Biochemist: The target is the BTB/POZ domain-containing protein 6-like from Sitodiplosis mosellana.

Target sequence: MQSKSDTTNTSPGIELISISMVNTSNGLVRTYDNCVVSSSIENLYLDARTADVNFVFGSSGDDGEHVPAHKNLLSITSDVFRAMFYGEWKVSGDIHMNTGHKEFLQTAPAFKEFLQYFYLKSVTLTAGNVAEVMGLGHRYNVANCFKACLEFISDSLTIDNVCIGYALAILYEQTELKMRCERMIILNTSA

Starting minibinder: VSKADFMLFLEALAEIDSPRLARGLARQKRKFYKEAREQFSDEEIEEMERRVEERVRERRRRRR

Here is the predicted structure of the unmutated complex.
């Protein structure tokens, strides 16, 4: 009989976490987690040394702000990035953002926040960033990120921010949010 | 108010098709324009208004 421990006070530097232990007809089977992999991926966030793509924000190439990233990591989460980088007409070189007037303007700080979703466990949403992060989630088809933004807006809806929520509901065709905003607007007619 | 927030507000105004909704937003409209005039020139505000109107017309055209 072997004892097991998921956490021990072993030598410095490495902790081993066992997530299962199974006795089989062929003996003991034990599975160990590699907790280092998650930390290693986080170290790649905004790391220009290892990046293989740059997103450029601004009116001209070298004068714009460059946001470095990794094609494979983006492509795992986003079918749009996967098609962009590994599709039949894959894109090479820098990706120039906001080159037209067809869509809501995207800023480098919002894009950096959006990238955290690809490299880290979470994204931090605030009233100040949620509209831009929502647009990026829609543009790059990152459904869970878009849904998180929609839930944030829905949960934080007030008379003071209802116009912004209404605009986003129209822009992204969110019928339930649109109706909630209209109801709030109507119920709060001038006192 | 940021430029993005003001343009989003303009999007909401342009899509209103109800006098009741328009009245409900009157206070917020005054607030947003007051804040925008403190931060942007009249020319910048007019440009933002034109850009939003163009986007709304394009969106409506696509919806048939």
């Amino acid at each position: 009989m072997q004892s097991k421990s998921d956490t021990t006070n072993t030598s410095p530097g490495i902790e081993l976490i066992s997530i299962s232990m199974v006795n089989t007809s062929n003996g003991l089977v034990r599975t160990y987690d590699n907790c280092v992999v998650s930390s290693s991926i986080e170290n790649l966030y905004l790391d220009a040394r290892t990046a293989d793509v740059n997103f450029v924000f601004g009116s001209s190439g070298d004068d714009g702000e460059h946001v470095p990233a990794h094609k494979n990591l983006l492509s795992i989460t986003s079918d749009v990035f996967r098609a962009m980088f590994y599709g039949e007409w894959k894109v090479s070189g820098d990706i120039h953002m906001n080159t037209g007037h067809k869509e809501f303007l995207q800023t480098a700080p919002a894009f950096k926040e959006f990238l955290q979703y690809f490299y880290l466990k979470s994204v931090t949403l605030t009233a100040g960033n949620v509209a831009e992060v929502m647009g990026l989630g829609h543009r790059y088809n990152v459904a869970n990120c878009f849904k998180a933004c929609l839930e944030f807006i829905s949960d934080s809806l007030t008379i003071d921010n209802v116009c912004i929520g209404y605009a986003l509901a129209i822009l992204y065709e969110q019928t339930e949010l649109k109706m909630r905003c209209e109801r709030m607007i109507i119920l709060n007619t001038s006192a | 108010v940021s430029k993005a927030d003001f343009m989003l507000f303009l999007e909401a105004l342009a899509e209103i098709d109800s006098p009741r909704l328009a009245r409900g937003l009157a206070r917020q409209k005054r607030k947003f324009y007051k804040e925008a005039r403190e931060q942007f020139s009249d020319e910048e505000i007019e440009e933002m208004e034109r850009r939003v109107e163009e986007r709304v017309r394009e969106r409506r055209r696509r919806r048939r």

Structural biologist: Every structure and effect on binding here is a computed prediction, presumably a fair guess, but not a measurement.

Biochemist: What happens with E15->Y and R20->I in the binder?

Structural biologist: Predicted affinity falls, so the starting design remains our reference, the best so far. Both positions keep their target partners, I170 and I186 respectively. Contacts appear elsewhere, while binder Q28 leaves target C163, and neither mutation can be blamed alone.

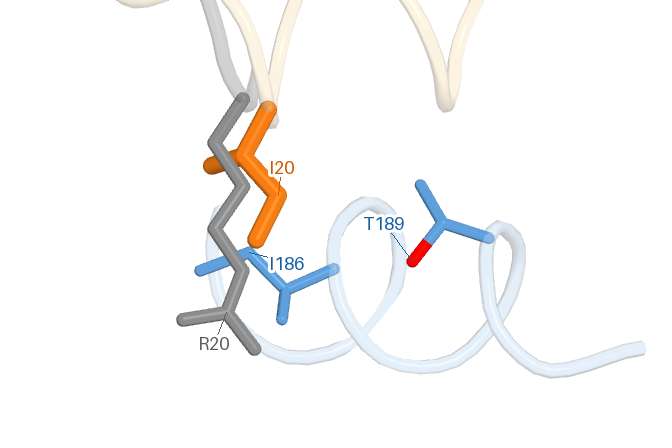
R20->I near target I186 and T189, with the old side chain gray, the new one orange and target residues blue. Dashes in these pictures mark polar contacts in a single prediction; the text goes by what most predictions agree on, which may be fewer bonds.

Biochemist: And A4->G, in the binder's first helix?

Structural biologist: It is predicted to be tolerated, leaving the reference unchanged. Removing the methyl group nearly ends contact with target F104, while binder R51 gains a salt bridge to target E103, which may compensate.

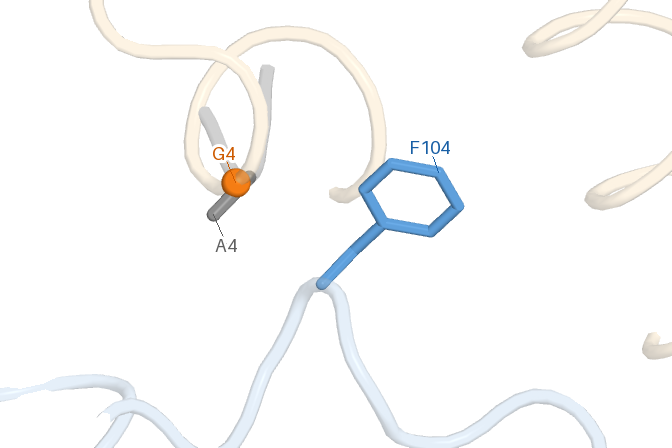
A4->G beside target F104.

Biochemist: How about L21->A with G24->A, in the second helix?

Structural biologist: The modelled interaction gets weaker. Leucine rests against target E182, I185 and I186, which alanine hardly reaches. Binder A24 adds contact with target I185 and T189. Lost hydrophobic packing is a plausible cause, though either mutation could contribute.

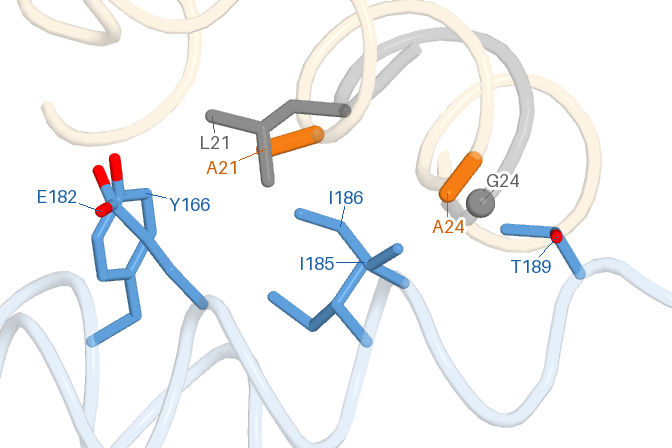
L21->A and G24->A among target Y166, E182, I185, I186 and T189.

Biochemist: What do L25->A and R63->L do?

Structural biologist: Predicted affinity holds about level, and neither is kept. Binder position 25 largely withdraws from target C163 and I185, position 63 stops brushing target I170, and binder D5 leaves target I164. The contacts don't explain why this costs so little.

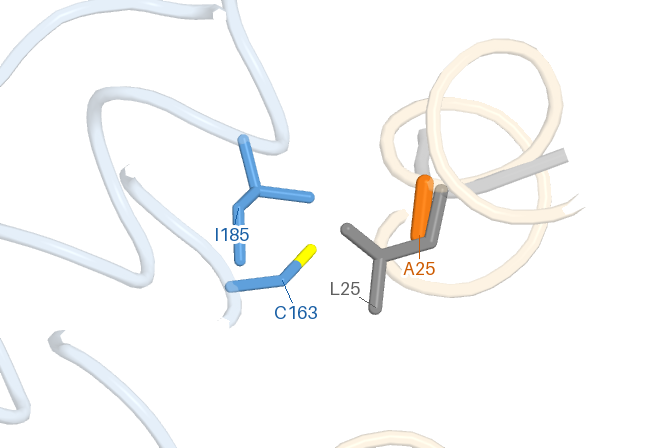
L25->A beside target C163 and I185.

Biochemist: Suppose the candidate has L8->I and L25->F?

Structural biologist: That pair is predicted to be damaging. The branched isoleucine keeps target A167 and L168 but loses F104 and I164. Phenylalanine adds target Y166 to C163 and I185, so I suspect the loss at binder position 8, although it isn't isolated.

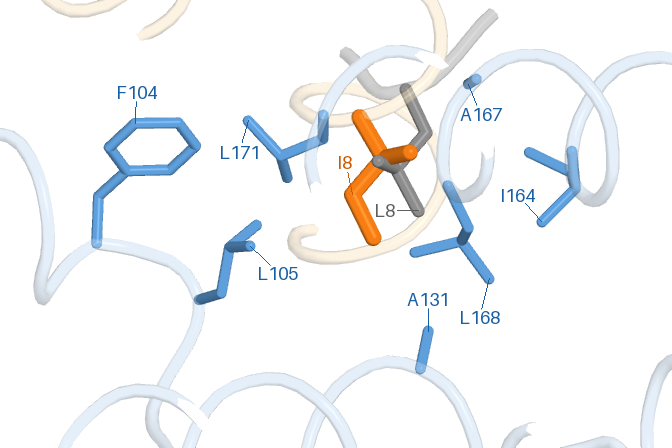
L8->I amid target residues including F104, I164, A167 and L168.

Biochemist: What about R20->W alone?

Structural biologist: Predicted affinity drops, and the binder adopts a different pose. Arginine lies against target I186, whereas tryptophan meets target F104, L105, A131 and E132. The large ring may favor a competing arrangement on that patch.

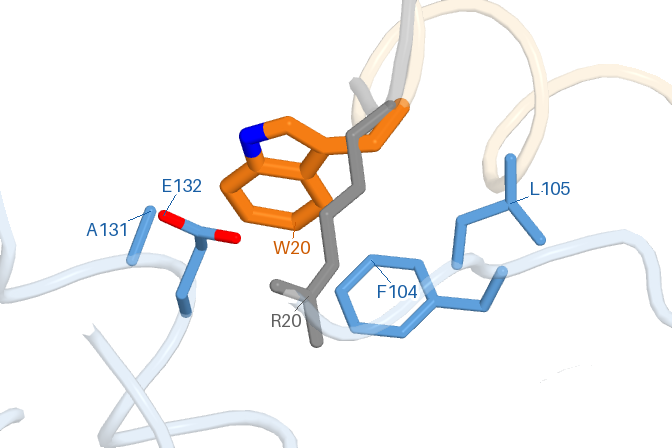
R20->W near target F104, L105, A131 and E132, with the old binder overlaid on the new pose.

Biochemist: And Q28->W?

Structural biologist: The modelled interaction is about as strong, so the reference stands. Tryptophan retains target C163 and also reaches I159 and V162, but covering more surface brings no evident benefit.

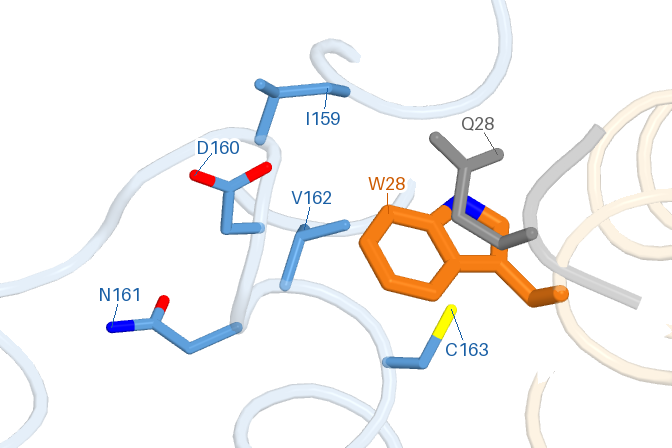
Q28->W alongside target I159 through C163.

Biochemist: What comes of R20->E?

Structural biologist: Predicted affinity rises, making this the reference. Glutamate only grazes target I186 and T189, giving up arginine's packing on I186. Far away, binder R63 gains hydrogen bonds to the backbone of target I170 and L171, and contact with E173. The charge reversal may help indirectly, by changing how the binder settles.

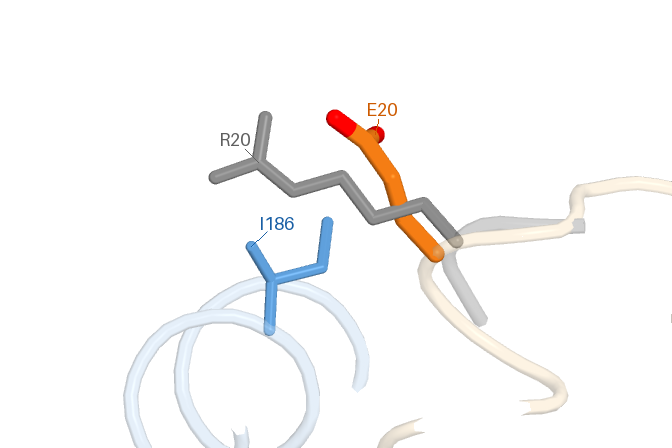
R20->E beside target I186.

Biochemist: With that carried forward, how does F9->L fare?

Structural biologist: It is predicted to be severely damaging. Phenylalanine sits against target C163, but with leucine the binder has no reliable placement. The ring may support the interface, the binder's own fold, or both.

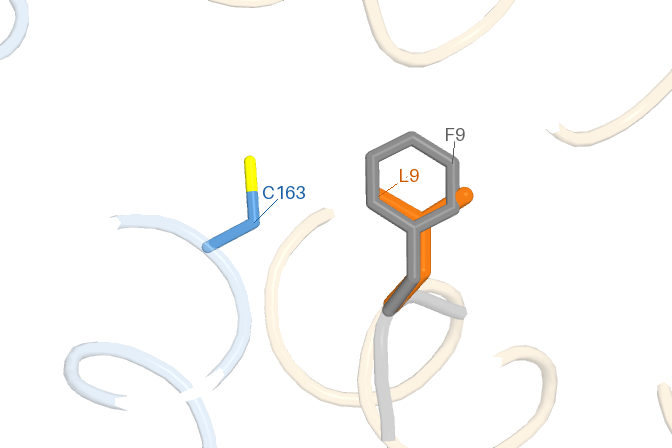
F9->L with target C163.

Biochemist: And A12->I together with R23->K?

Structural biologist: Predicted affinity falls sharply, and the binding arrangement becomes uncertain. In the reference, binder A12 lies against target A167, while binder R23 scarcely meets target T189. Crowding by isoleucine seems the likelier cause, but the pair can't establish that.

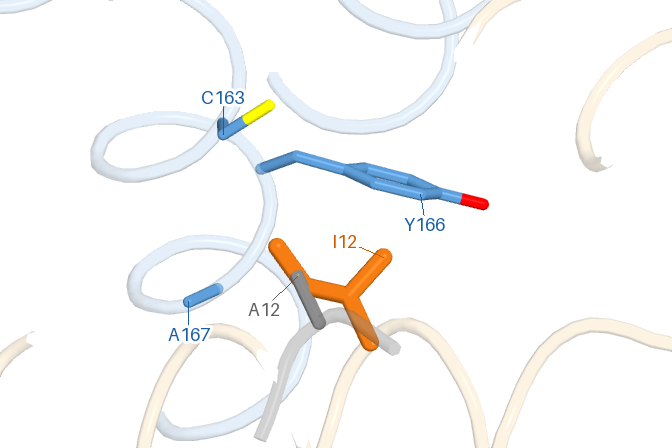
A12->I with target C163, Y166 and A167.

Biochemist: What if L25->F comes with A4->I?

Structural biologist: The modelled interaction gets stronger, and both join the reference. Binder I4 reaches target E132, where alanine merely skimmed F104, and F25 again adds target Y166, a suitable aromatic partner. Binder K3 and A12 pick up target L105 and Y166 respectively, although binder R63 loses its recent contacts. Neither mutation earns the credit alone.

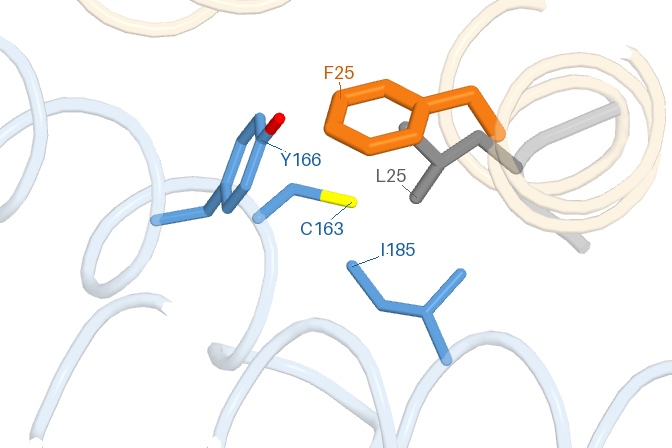
L25->F beside target C163, Y166 and I185.

Biochemist: How do Q28->L and Q39->R compare with that?

Structural biologist: They weaken the modelled interaction. Leucine keeps target C163 and adds I159, while binder position 39 has no lasting target contact either way. These contacts don't account for the decline.

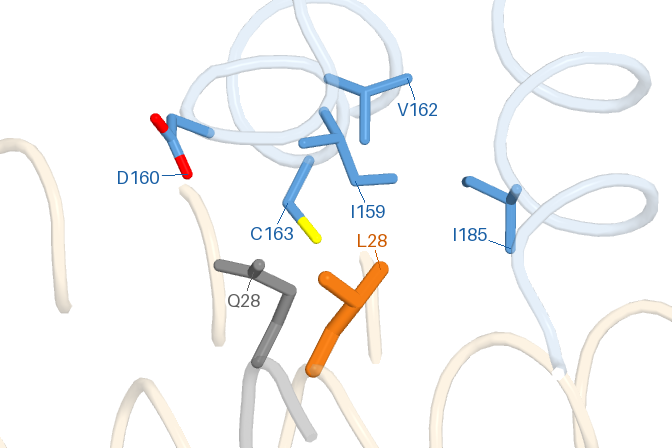
Q28->L near target I159, D160, V162, C163 and I185.

Biochemist: What about E15->Y paired with R55->N?

Structural biologist: They are predicted to be tolerated, but aren't adopted. Tyrosine stays on target I170, while asparagine loses arginine's hydrogen bond to the target K102 backbone. Binder A12 and L21 shed some packing, and binder R63 regains target I170 and E173, perhaps offsetting the losses.

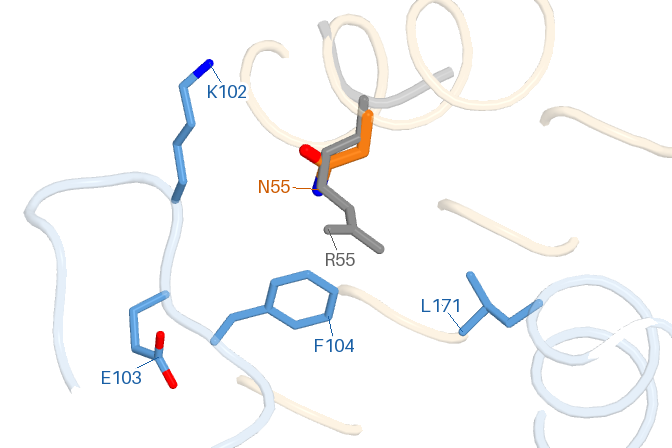
R55->N near target K102, E103, F104 and L171.

Biochemist: And E15->N with E47->D?

Structural biologist: There is little change in predicted affinity, so the reference stays. Asparagine also contacts target I170, suggesting that this contact needs no negative charge. Binder position 47 remains without a steady target partner.

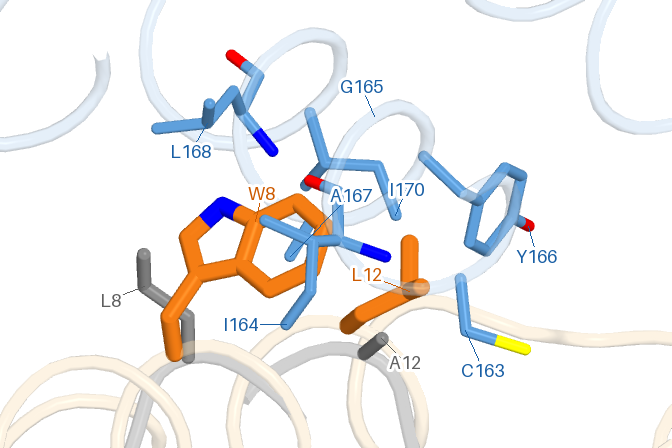
L8->W and A12->L near target C163 through L168 and I170, overlaid on the earlier pose.

Biochemist: Does anything follow for L8->W with A12->L, the candidate that comes just before that pair, on the same reference?

Structural biologist: The modelled interaction gets far weaker, with no trustworthy pose. Binder L8 normally nestles among target F104, I164, A167 and L168, and binder A12 against target Y166 and A167. Enlarging both probably overfills a close fit, unlike the mild exchange at position 15.

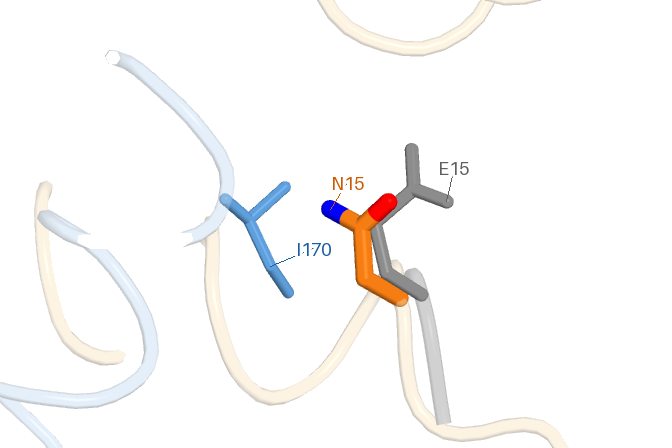
E15->N beside target I170.

Biochemist: What does G24->A do by itself?

Structural biologist: It lowers predicted affinity. Glycine lightly touches target I185 and T189, and alanine rests on T189. The methyl group may hold the helices apart, which also cautions against blaming only L21->A earlier.

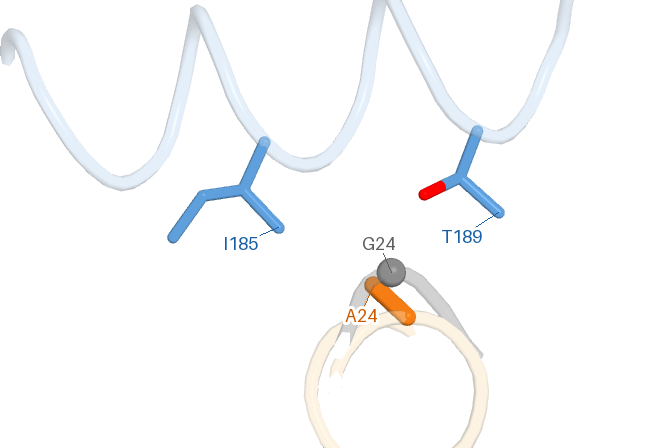
G24->A near target I185 and T189.

Biochemist: And F32->Y?

Structural biologist: It is predicted to be advantageous and enters the reference. Both rings lie against target I164. The added hydroxyl might suit a partly exposed site, but the contacts offer no explanation.

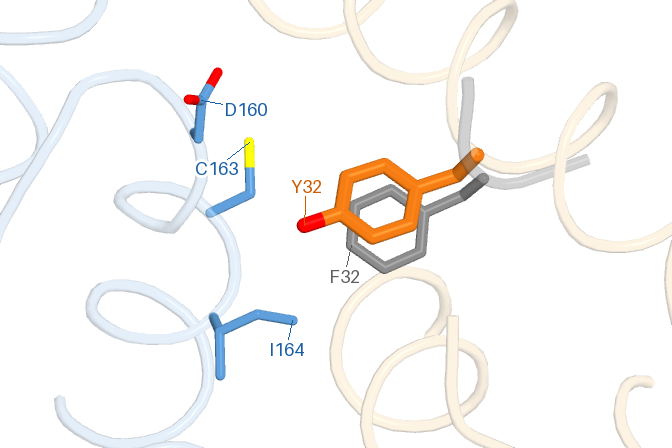
F32->Y near target D160, C163 and I164.

Biochemist: What happens with E11->I and R55->I?

Structural biologist: Predicted affinity rises, and both are kept. Binder E11 hardly reaches target L171, whereas I11 engages A167 and L171. Binder I55 retains arginine's contact with target F104 and adds H101. Binder M7 gains target F104, L8 takes over target L105 from I4, and R51 forms a salt bridge to target E103. Broader hydrophobic packing plausibly explains their joint gain.

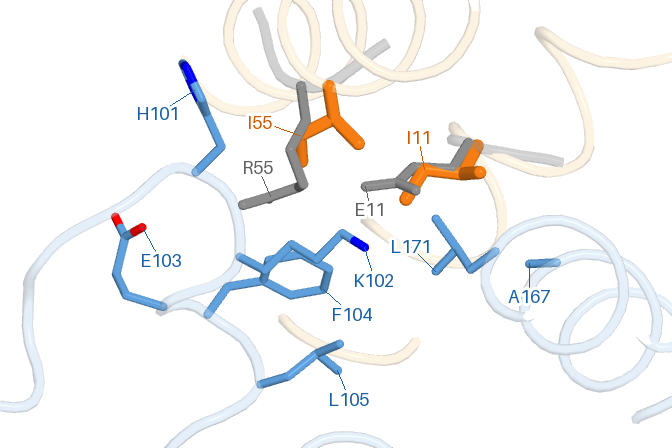
R55->I and E11->I near target H101 through L105, A167 and L171.

Biochemist: Which candidate is best overall?

Structural biologist: That one, with predicted affinity far above the start and a confidently modelled interface. It carries A4->I, E11->I, R20->E, L25->F, F32->Y and R55->I.

Final sequence: VSKIDFMLFLIALAEIDSPELARGFARQKRKYYKEAREQFSDEEIEEMERRVEEIVRERRRRRR

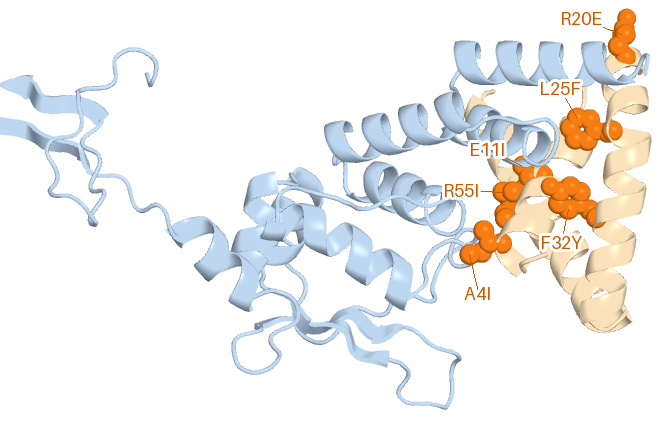
The final complex, with the target pale blue, the binder pale orange and side chains changed from the start as orange spheres.

Biochemist: So what does this target want from a binder?

Structural biologist: The predictions favor a closely fitted hydrophobic face. On the binder's first helix, that means leucine at 8 against target F104, I164, A167 and L168, phenylalanine at 9 on C163, and a small alanine at 12 over A167. On the second, they favor leucine at 21 against target I185 and I186, glycine at 24, tyrosine at 32 on I164, and glutamate at 20. Binder I4 with F25, and I11 with I55, help as pairs. Around this face, binder D17, R51 and R63 form salt bridges with target K178, E103 and E173 respectively, while binder position 15 appears permissive.

The predictions argue against enlarging binder positions 8 and 12 together, replacing F9 with leucine, adding a methyl group at 24, or putting tryptophan at 20. Extra hydrophobic contact at 28 brings no predicted gain, so fit appears to matter more than bulk.